Client: The target is a mucin-binding protein from Bacilli: TASKPASDSVDGLTQDSKDNVQTIIDTSNQEAANVTYIDDKTGKTLSAKHLTGDYGSTDPYRTGDTIADYEKQGYQLVSNNYPTHGVVYNQDGTVQSFEVHLTHGTTPVGPN

The starting antibody Fv, numbered sequentially along each chain, is: VH: EVQLVESGGGLVQPGGSLRLSCAASGFTISNSIMHWVRQAPGKGLEWVASINLKNGNTYYADSVKGRFTISADTSKNTAYLQMNSLRAEDTAVYYCAREENNIGMAYWGQGTLVTVSS VL: DIQMTQSPSSLSASVGDRVTITCRASQSISFDLAWYQQKPGKAPKLLIYSARRLQSGVPSRFSGSRSGTDFTLTISSLQPEDFATYYCQQLFDLPLTFGQGTKVEIK

The predicted pose of the binder on its target:
Amino acid sequence: TASKPASDSVDGLTQDSKDNVQTIIDTSNQEAANVTYIDDKTGKTLSAKHLTGDYGSTDPYRTGDTIADYEKQGYQLVSNNYPTHGVVYNQDGTVQSFEVHLTHGTTPVGPN
Amino acid sequence: EVQLVESGGGLVQPGGSLRLSCAASGFTISNSIMHWVRQAPGKGLEWVASINLKNGNTYYADSVKGRFTISADTSKNTAYLQMNSLRAEDTAVYYCAREENNIGMAYWGQGTLVTVSS
Amino acid sequence: DIQMTQSPSSLSASVGDRVTITCRASQSISFDLAWYQQKPGKAPKLLIYSARRLQSGVPSRFSGSRSGTDFTLTISSLQPEDFATYYCQQLFDLPLTFGQGTKVEIK
């Protein structure tokens, strides 16, 4: 039953400061996820969303509004691996990472 | 090429049990969300249960909680719905459906009829 | 629970007509809405996902749009094969819920 990731804080007696971030996440029962919006033509990150939540919960964040805003700027959606129903915090201290990939035929313009 | 085939429906008395199967071909069900959706004769669609095969989580409509169990066997590429304590209002065609991430229920089986009658 | 109120419950139309079906969510569901077509004796078929995106293989006469919690399926020029019942479904939160359906009949 011991299938936890190796990065988990298992001994706080000897290295308190270097384990504190992972231990705080574990002891607070908080997990994290990142959603990165990427321009495939340039390889650059357009934006990122950092999410946190309690173990066992599902985050209400959805990508659709952000994707729609980029589409108004001339982007087209390529791929999106963010879960349809929201991320479920069940990774026991491992930060979940998701990517939304966008492209464009011409140089994007601002949101107006 | 992608197919879902339900089986296991039939006539059963109230209080009885049935187990439905949803055999998938043309894709592997791993990392999919599989659903059961039912439709009573002449009525609309009602979501029944889901299993997220990436994380193992299961979810149920209130009307079936405690009576129905969704499961899957990835080695057989098959999802299941165990239905216990059946009631007349459970009479319906039961569809299985595969949800693709960020796309709704893109693939459906043709359904299997469950009739719960004295 | 999120309720999906679909209207009208039925409509009659002729081939070539523009048909509009609406669906209202009881709360915000972002773009997490799908539209399905169902013909008698057949399983539902996905038409539109993410409120506005056309599923592969679906004719371009079908389109979807969102205004707040109001969602619209439009068939720009109805064809004989489009006479069916249409359902919306929210995928934002559990329990997943469908609208009551709209039957589109031949006039």

Consultant: Every structure and outcome here is a computed prediction, with no lab measurement behind it.

Client: The first trial is light Arg52Ile + Phe92Trp. Arg52 in CDR-L2 forms a salt bridge with target Glu71, while Phe92 in CDR-L3 lies against target Arg62 and hydrogen-bonds to it through the backbone. Is the variant predicted to bind more strongly or more weakly than its parent, the starting design?

Consultant: Much more weakly, with no reliable placement on the target. Isoleucine cannot keep the salt bridge and tryptophan may be too bulky, but their effects cannot be separated.

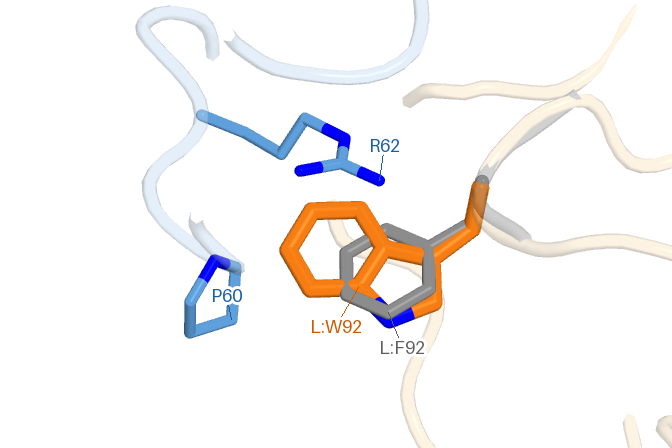
Light Phe92Trp is overlaid on the parent's pose near target Pro60 and Arg62, with the old side chain gray, the new one orange and target residues blue. Here and below, any dashes link polar atoms that lie close in one sampled model; the discussion ignores those that don't recur across predictions.

Client: Heavy Asn55 in CDR-H2 grazes target Val88 and Asn90. Would you label Asn55Thr a gain, a loss or neutral for predicted binding?

Consultant: A loss, and the binding geometry becomes uncertain. Such faint contacts hardly explain it, though branched threonine may suit the loop's shape less well.

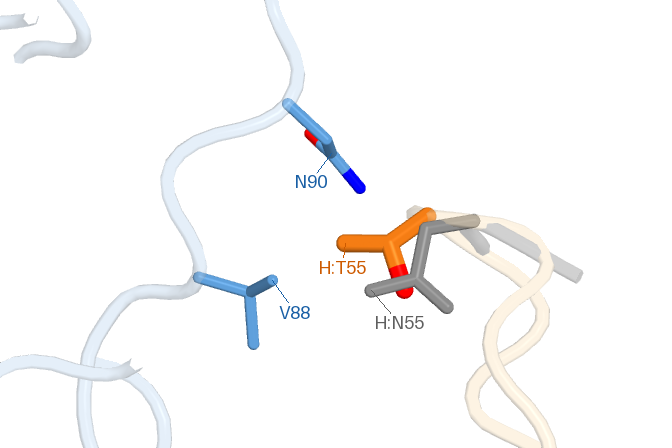
Heavy Asn55Thr is shown with target Val88 and Asn90.

Client: What does light Ser30His + Arg53Lys do to modelled binding? Ser30 in CDR-L1 brushes target Arg62, Gly64 and Asp65. Arg53 in CDR-L2 makes a salt bridge to target Glu71 and rests on target Leu77.

Consultant: It weakens it sharply, leaving no dependable pose. Histidine may crowd the interface, or lysine, though still positive, may lack arginine's reach and flat packing surface.

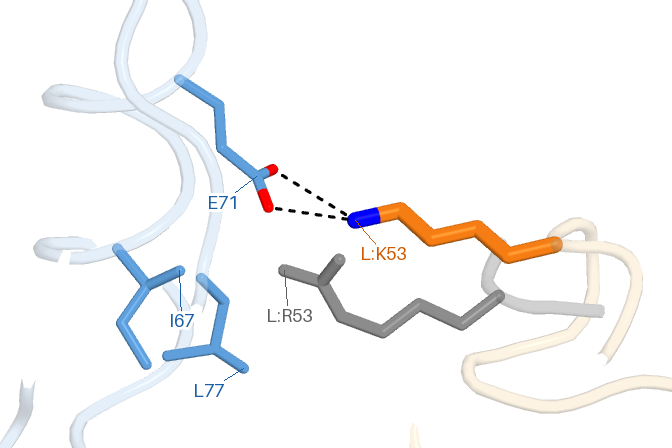
Light Arg53Lys is shown with target Ile67, Glu71 and Leu77.

Client: Next is light Phe31Tyr + Phe92Tyr. Phe31 in CDR-L1 covers Gly64, Asp65 and Ala68 on the target's helix, and Phe92 meets target Arg62. Is predicted binding stronger or weaker than the parent's?

Consultant: Stronger, so this becomes the parent. Both tyrosines keep the contacts the phenylalanines had. Their hydroxyls may suit the polar surroundings while the rings preserve the packing, but neither substitution can take the credit alone.

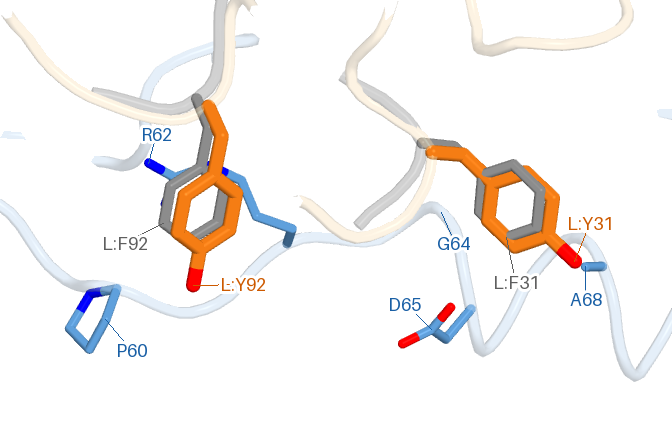
Light Phe31Tyr + Phe92Tyr is shown with target Pro60, Arg62, Gly64, Asp65 and Ala68.

Client: Heavy Glu100 in CDR-H3 only skims target Thr84, and light Tyr31 now covers the helix. Is heavy Glu100Asn + light Tyr31Leu a computed gain, a loss or neutral?

Consultant: A large loss, with no trustworthy complex. Leucine probably fits the helix less well than a flat ring, although removing the heavy chain charge could also matter.

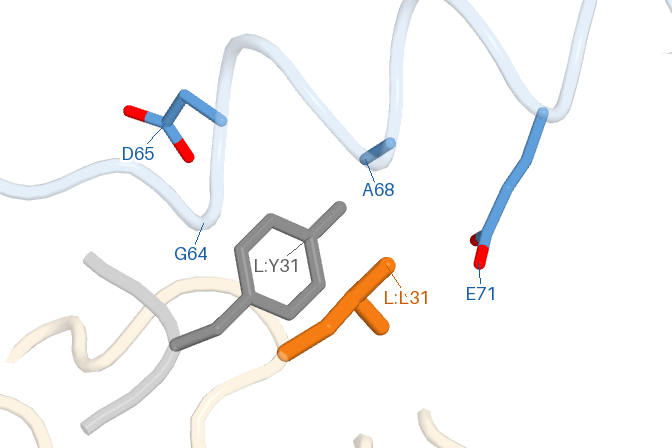
Light Tyr31Leu is shown with target Gly64, Asp65, Ala68 and Glu71.

Client: Light Tyr31Asn + Asp32Asn changes that same ring and its neighbour, which forms a salt bridge with target Arg62. What is it expected to do to binding?

Consultant: Weaken it greatly, and the placement is unresolved. The pair removes both an aromatic surface and the negative charge facing the arginine, and either might be enough.

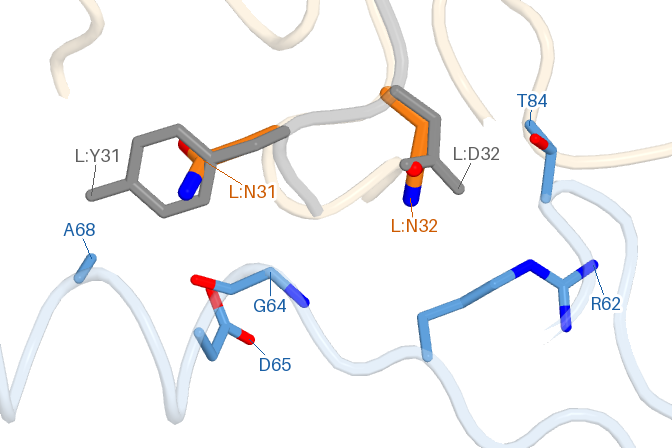
Light Tyr31Asn + Asp32Asn is overlaid on the parent's pose near target Arg62, Gly64, Asp65, Ala68 and Thr84.

Client: Light Leu96 in CDR-L3 sits against target His85. Is Leu96Tyr modelled as a stronger or weaker binder than the parent?

Consultant: Weaker. Tyrosine keeps the packing and adds a hydrogen bond to His85, so the contacts don't explain the drop. Fitting the larger ring may cost more than the bond returns.

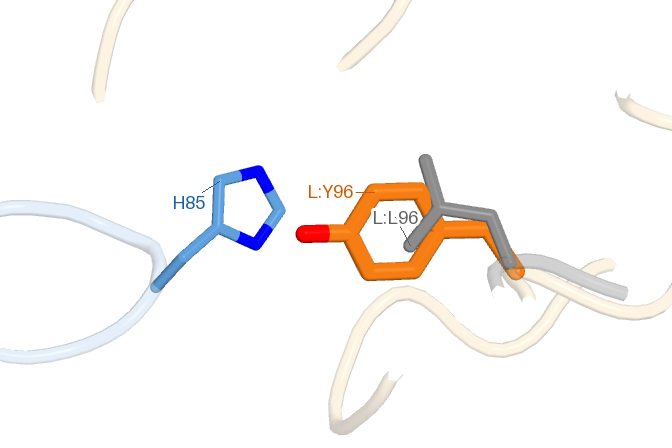
Light Leu96Tyr is shown with target His85.

Client: Heavy Asn101 in CDR-H3 hydrogen-bonds to the target backbone at Tyr82 and Thr84, bonds to Thr84's side chain and touches Pro83. Light Leu91 in CDR-L3 holds target His85 by packing and a backbone hydrogen bond. How would you label heavy Asn101Gly + light Leu91Glu?

Consultant: A large predicted loss, without a credible pose. Glycine gives up the side-chain bonds and may loosen the loop, while glutamate puts a charge where a nonpolar group sat. Either could be responsible.

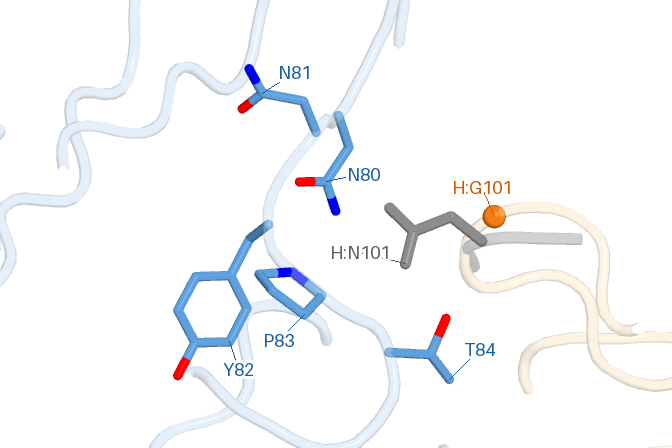
Heavy Asn101Gly is overlaid on the parent's pose beside target Asn80 through Thr84.

Client: What does light Tyr31Asn do alone, replacing the ring over target Gly64, Asp65 and Ala68?

Consultant: It greatly weakens predicted binding, and no clear arrangement emerges even with light Asp32 intact. The target's glycine and alanine probably leave a shallow patch that a broad ring covers and a small amide cannot.

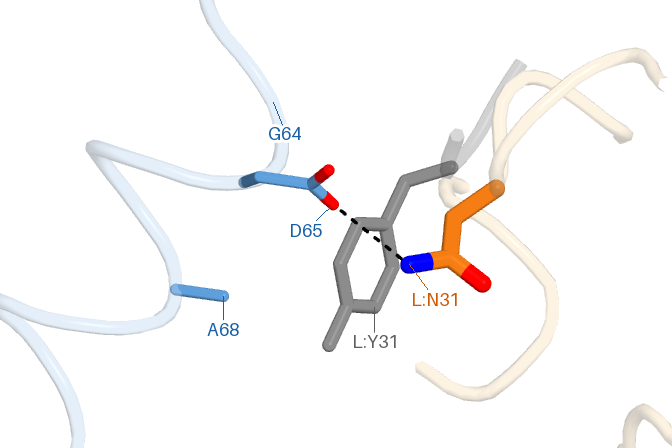
Light Tyr31Asn is shown with target Gly64, Asp65 and Ala68.

Client: Light Ser30 makes only glancing contact with target Arg62, Gly64 and Asp65. Should we expect Ser30Ile to bind more strongly or more weakly?

Consultant: Far more weakly, with no settled pose in the prediction. This spot may need something small and polar, which would also fit the earlier trial that included histidine here.

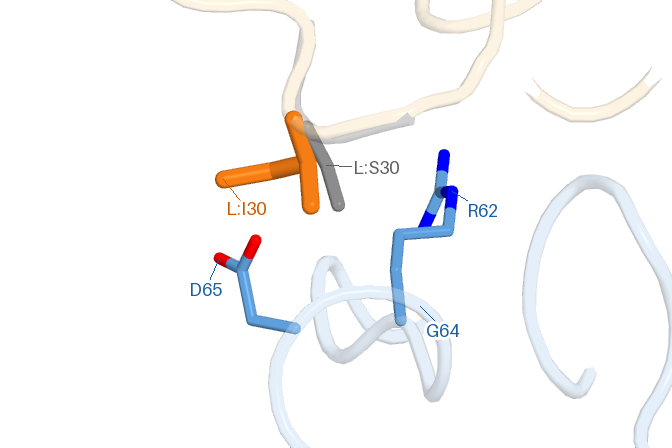
Light Ser30Ile is overlaid on the parent's pose near target Arg62, Gly64 and Asp65.

Client: Light Leu94 in CDR-L3 has no consistent contact with the target. Is Leu94Asn a gain, a loss or neutral?

Consultant: A predicted gain, and it becomes the parent. Asparagine makes no lasting contact either, so the reason is unclear. It may favor a useful loop shape or tolerate solvent better.

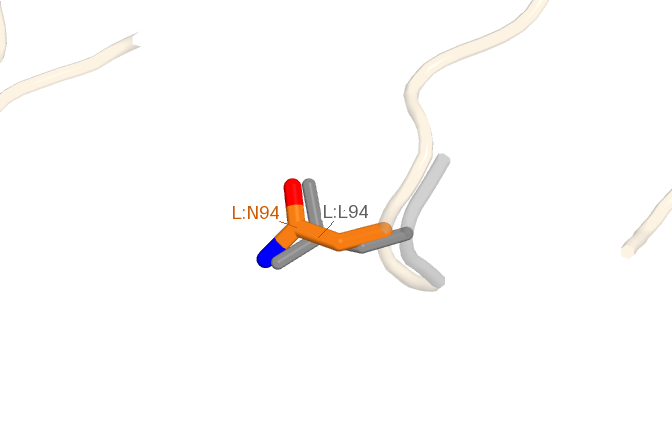
Light Leu94Asn is shown with no target residue close enough to draw.

Client: Light Leu54 in CDR-L2 also stays off the target. What does Leu54Phe do?

Consultant: Nothing notable; computed binding holds steady and the parent stays. Phenylalanine doesn't engage the target, and a new hydrogen bond from light Ser30 to target Asp65 brings no evident benefit.

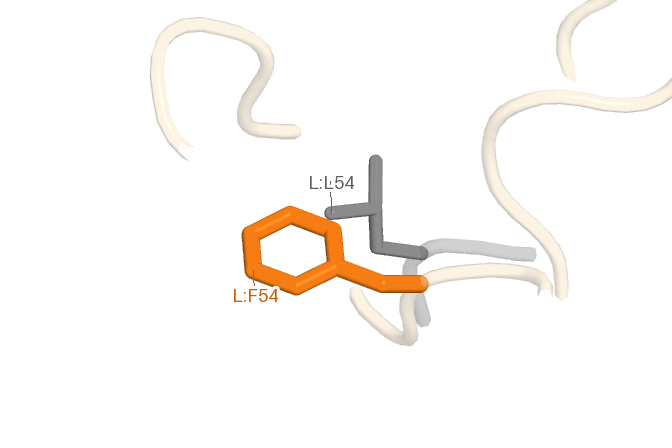
Light Leu54Phe is shown with no target residue in drawing range.

Client: Heavy Ile33 in CDR-H1 just reaches target His85. Is Ile33Tyr stronger or weaker than the parent in the predictions?

Consultant: Weaker. Tyrosine settles against His85, and heavy Asn101 gains a hydrogen bond to the backbone of target Asn80, so the contacts offer no explanation.

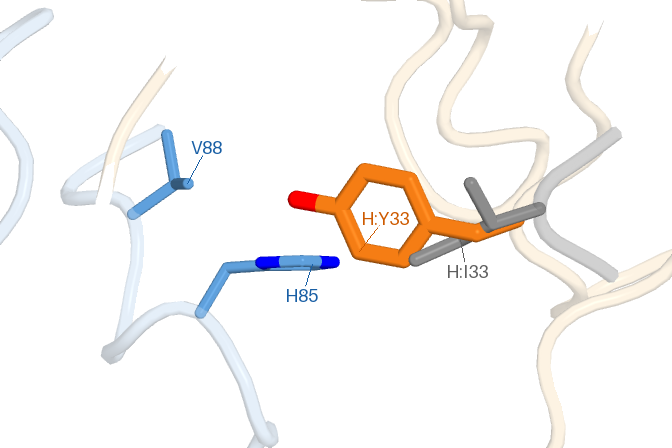
Heavy Ile33Tyr is shown with target His85 and Val88.

Client: Now take heavy Ile33Tyr + light Asp93Ser + light Pro95His. Ile33 grazes target His85, and neither CDR-L3 residue touches the target consistently. Gain, loss or neutral?

Consultant: A predicted gain, and all three carry forward. Heavy Tyr33 and light Asn94 now lie against His85, and light Ser93 bonds to it through the backbone. Light Tyr92 adds a hydrogen bond to target Pro60's backbone, light His95 makes no regular contact, and heavy Asn101 loses its packing against target Pro83. Since Ile33Tyr alone does worse, one or both light substitutions probably help, perhaps by reshaping CDR-L3 around His85.

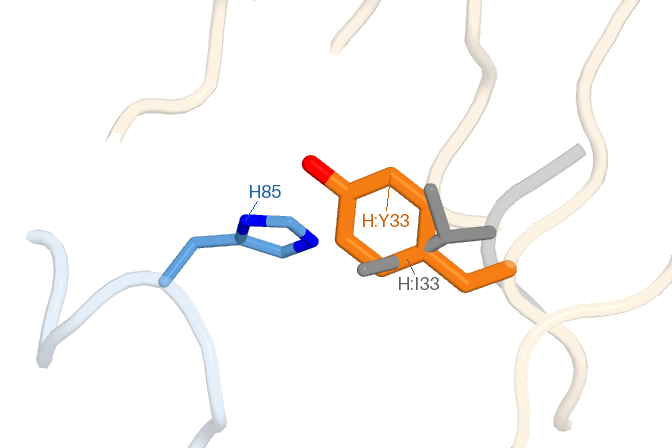
Heavy Ile33Tyr is shown with target His85.

Client: Light Asp32 pairs with target Arg62's charge, and light Leu91 packs and bonds with target His85. What does Asp32Thr + Leu91Val do?

Consultant: It severely weakens modelled binding, and the antibody sits differently. Thr32 now touches target Thr84, while Val91 makes a backbone hydrogen bond to target Arg62. Losing the salt bridge, shortening the leucine or both may undo the earlier arrangement.

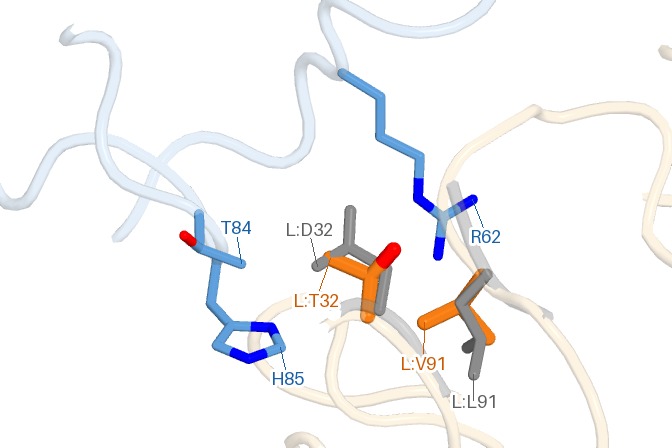
Light Asp32Thr + Leu91Val is shown with target Arg62, Thr84 and His85, with the parent overlaid on the new pose.

Client: Heavy Asn102 in CDR-H3 hydrogen-bonds to the backbone of target Asn80 and Tyr82, and its own backbone bonds to target Thr84. Which label fits Asn102Arg?

Consultant: A large predicted loss. Arginine merely brushes target Thr63, Asn80, Tyr82, Pro83 and Thr84, and light Leu96 no longer rests on target His85. Arginine is probably too long to reproduce the compact amide's bonds.

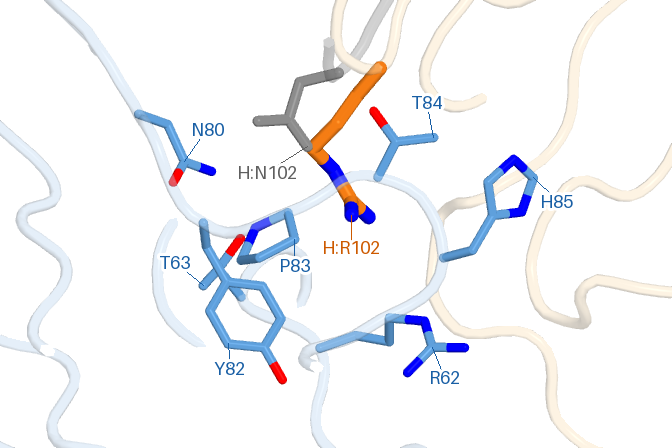
Heavy Asn102Arg is shown with target residues including Thr63, Asn80, Tyr82, Thr84 and His85.

Client: Which design is best overall?

Consultant: The one with heavy Ile33Tyr and light Phe31Tyr + Phe92Tyr + Asp93Ser + Leu94Asn + Pro95His. It is predicted to bind far better than the start, with a confidently modelled interface.

Its sequence is: VH: EVQLVESGGGLVQPGGSLRLSCAASGFTISNSYMHWVRQAPGKGLEWVASINLKNGNTYYADSVKGRFTISADTSKNTAYLQMNSLRAEDTAVYYCAREENNIGMAYWGQGTLVTVSS VL: DIQMTQSPSSLSASVGDRVTITCRASQSISYDLAWYQQKPGKAPKLLIYSARRLQSGVPSRFSGSRSGTDFTLTISSLQPEDFATYYCQQLYSNHLTFGQGTKVEIK

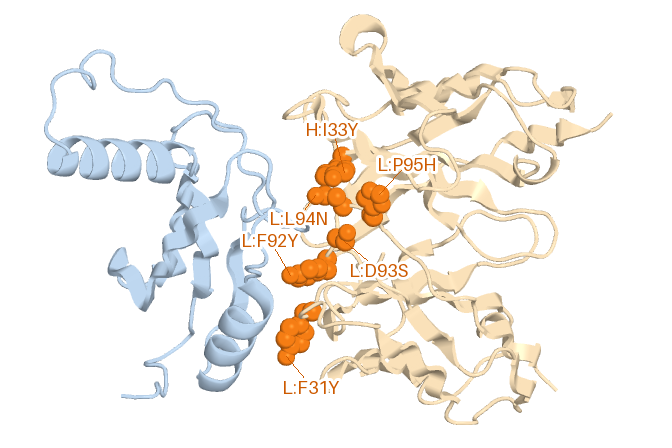
The whole final complex shows the target in pale blue and the binder in pale orange, with side chains that differ from the start as orange spheres.

Client: So what does this target want from a binder?

Consultant: Around the target's helix, the predictions favor an aromatic ring at light 31, a small polar residue at light 30, and complementary charges. Light Asp32 meets target Arg62, light Arg52 and Arg53 meet target Glu71, and light framework Arg66 meets target Asp65, though no trial isolates these salt bridges. Tyrosine at light 92 serves both target Arg62 and Pro60.

Along target Asn80 to Thr84, they favor short amides at heavy 101 and 102 that bond to the backbone. Target His85 is best surrounded by a hydrogen bond from heavy Glu99, leucines at light 91 and 96, and light Ser93 and Asn94, with heavy Tyr33 favored only alongside the CDR-L3 changes.

They argue against removing the ring at light 31, disturbing the charge pairs, putting threonine at heavy 55, or adding bulk at light 30, light 96 or heavy 102. An extra contact alone is no assurance of better predicted binding.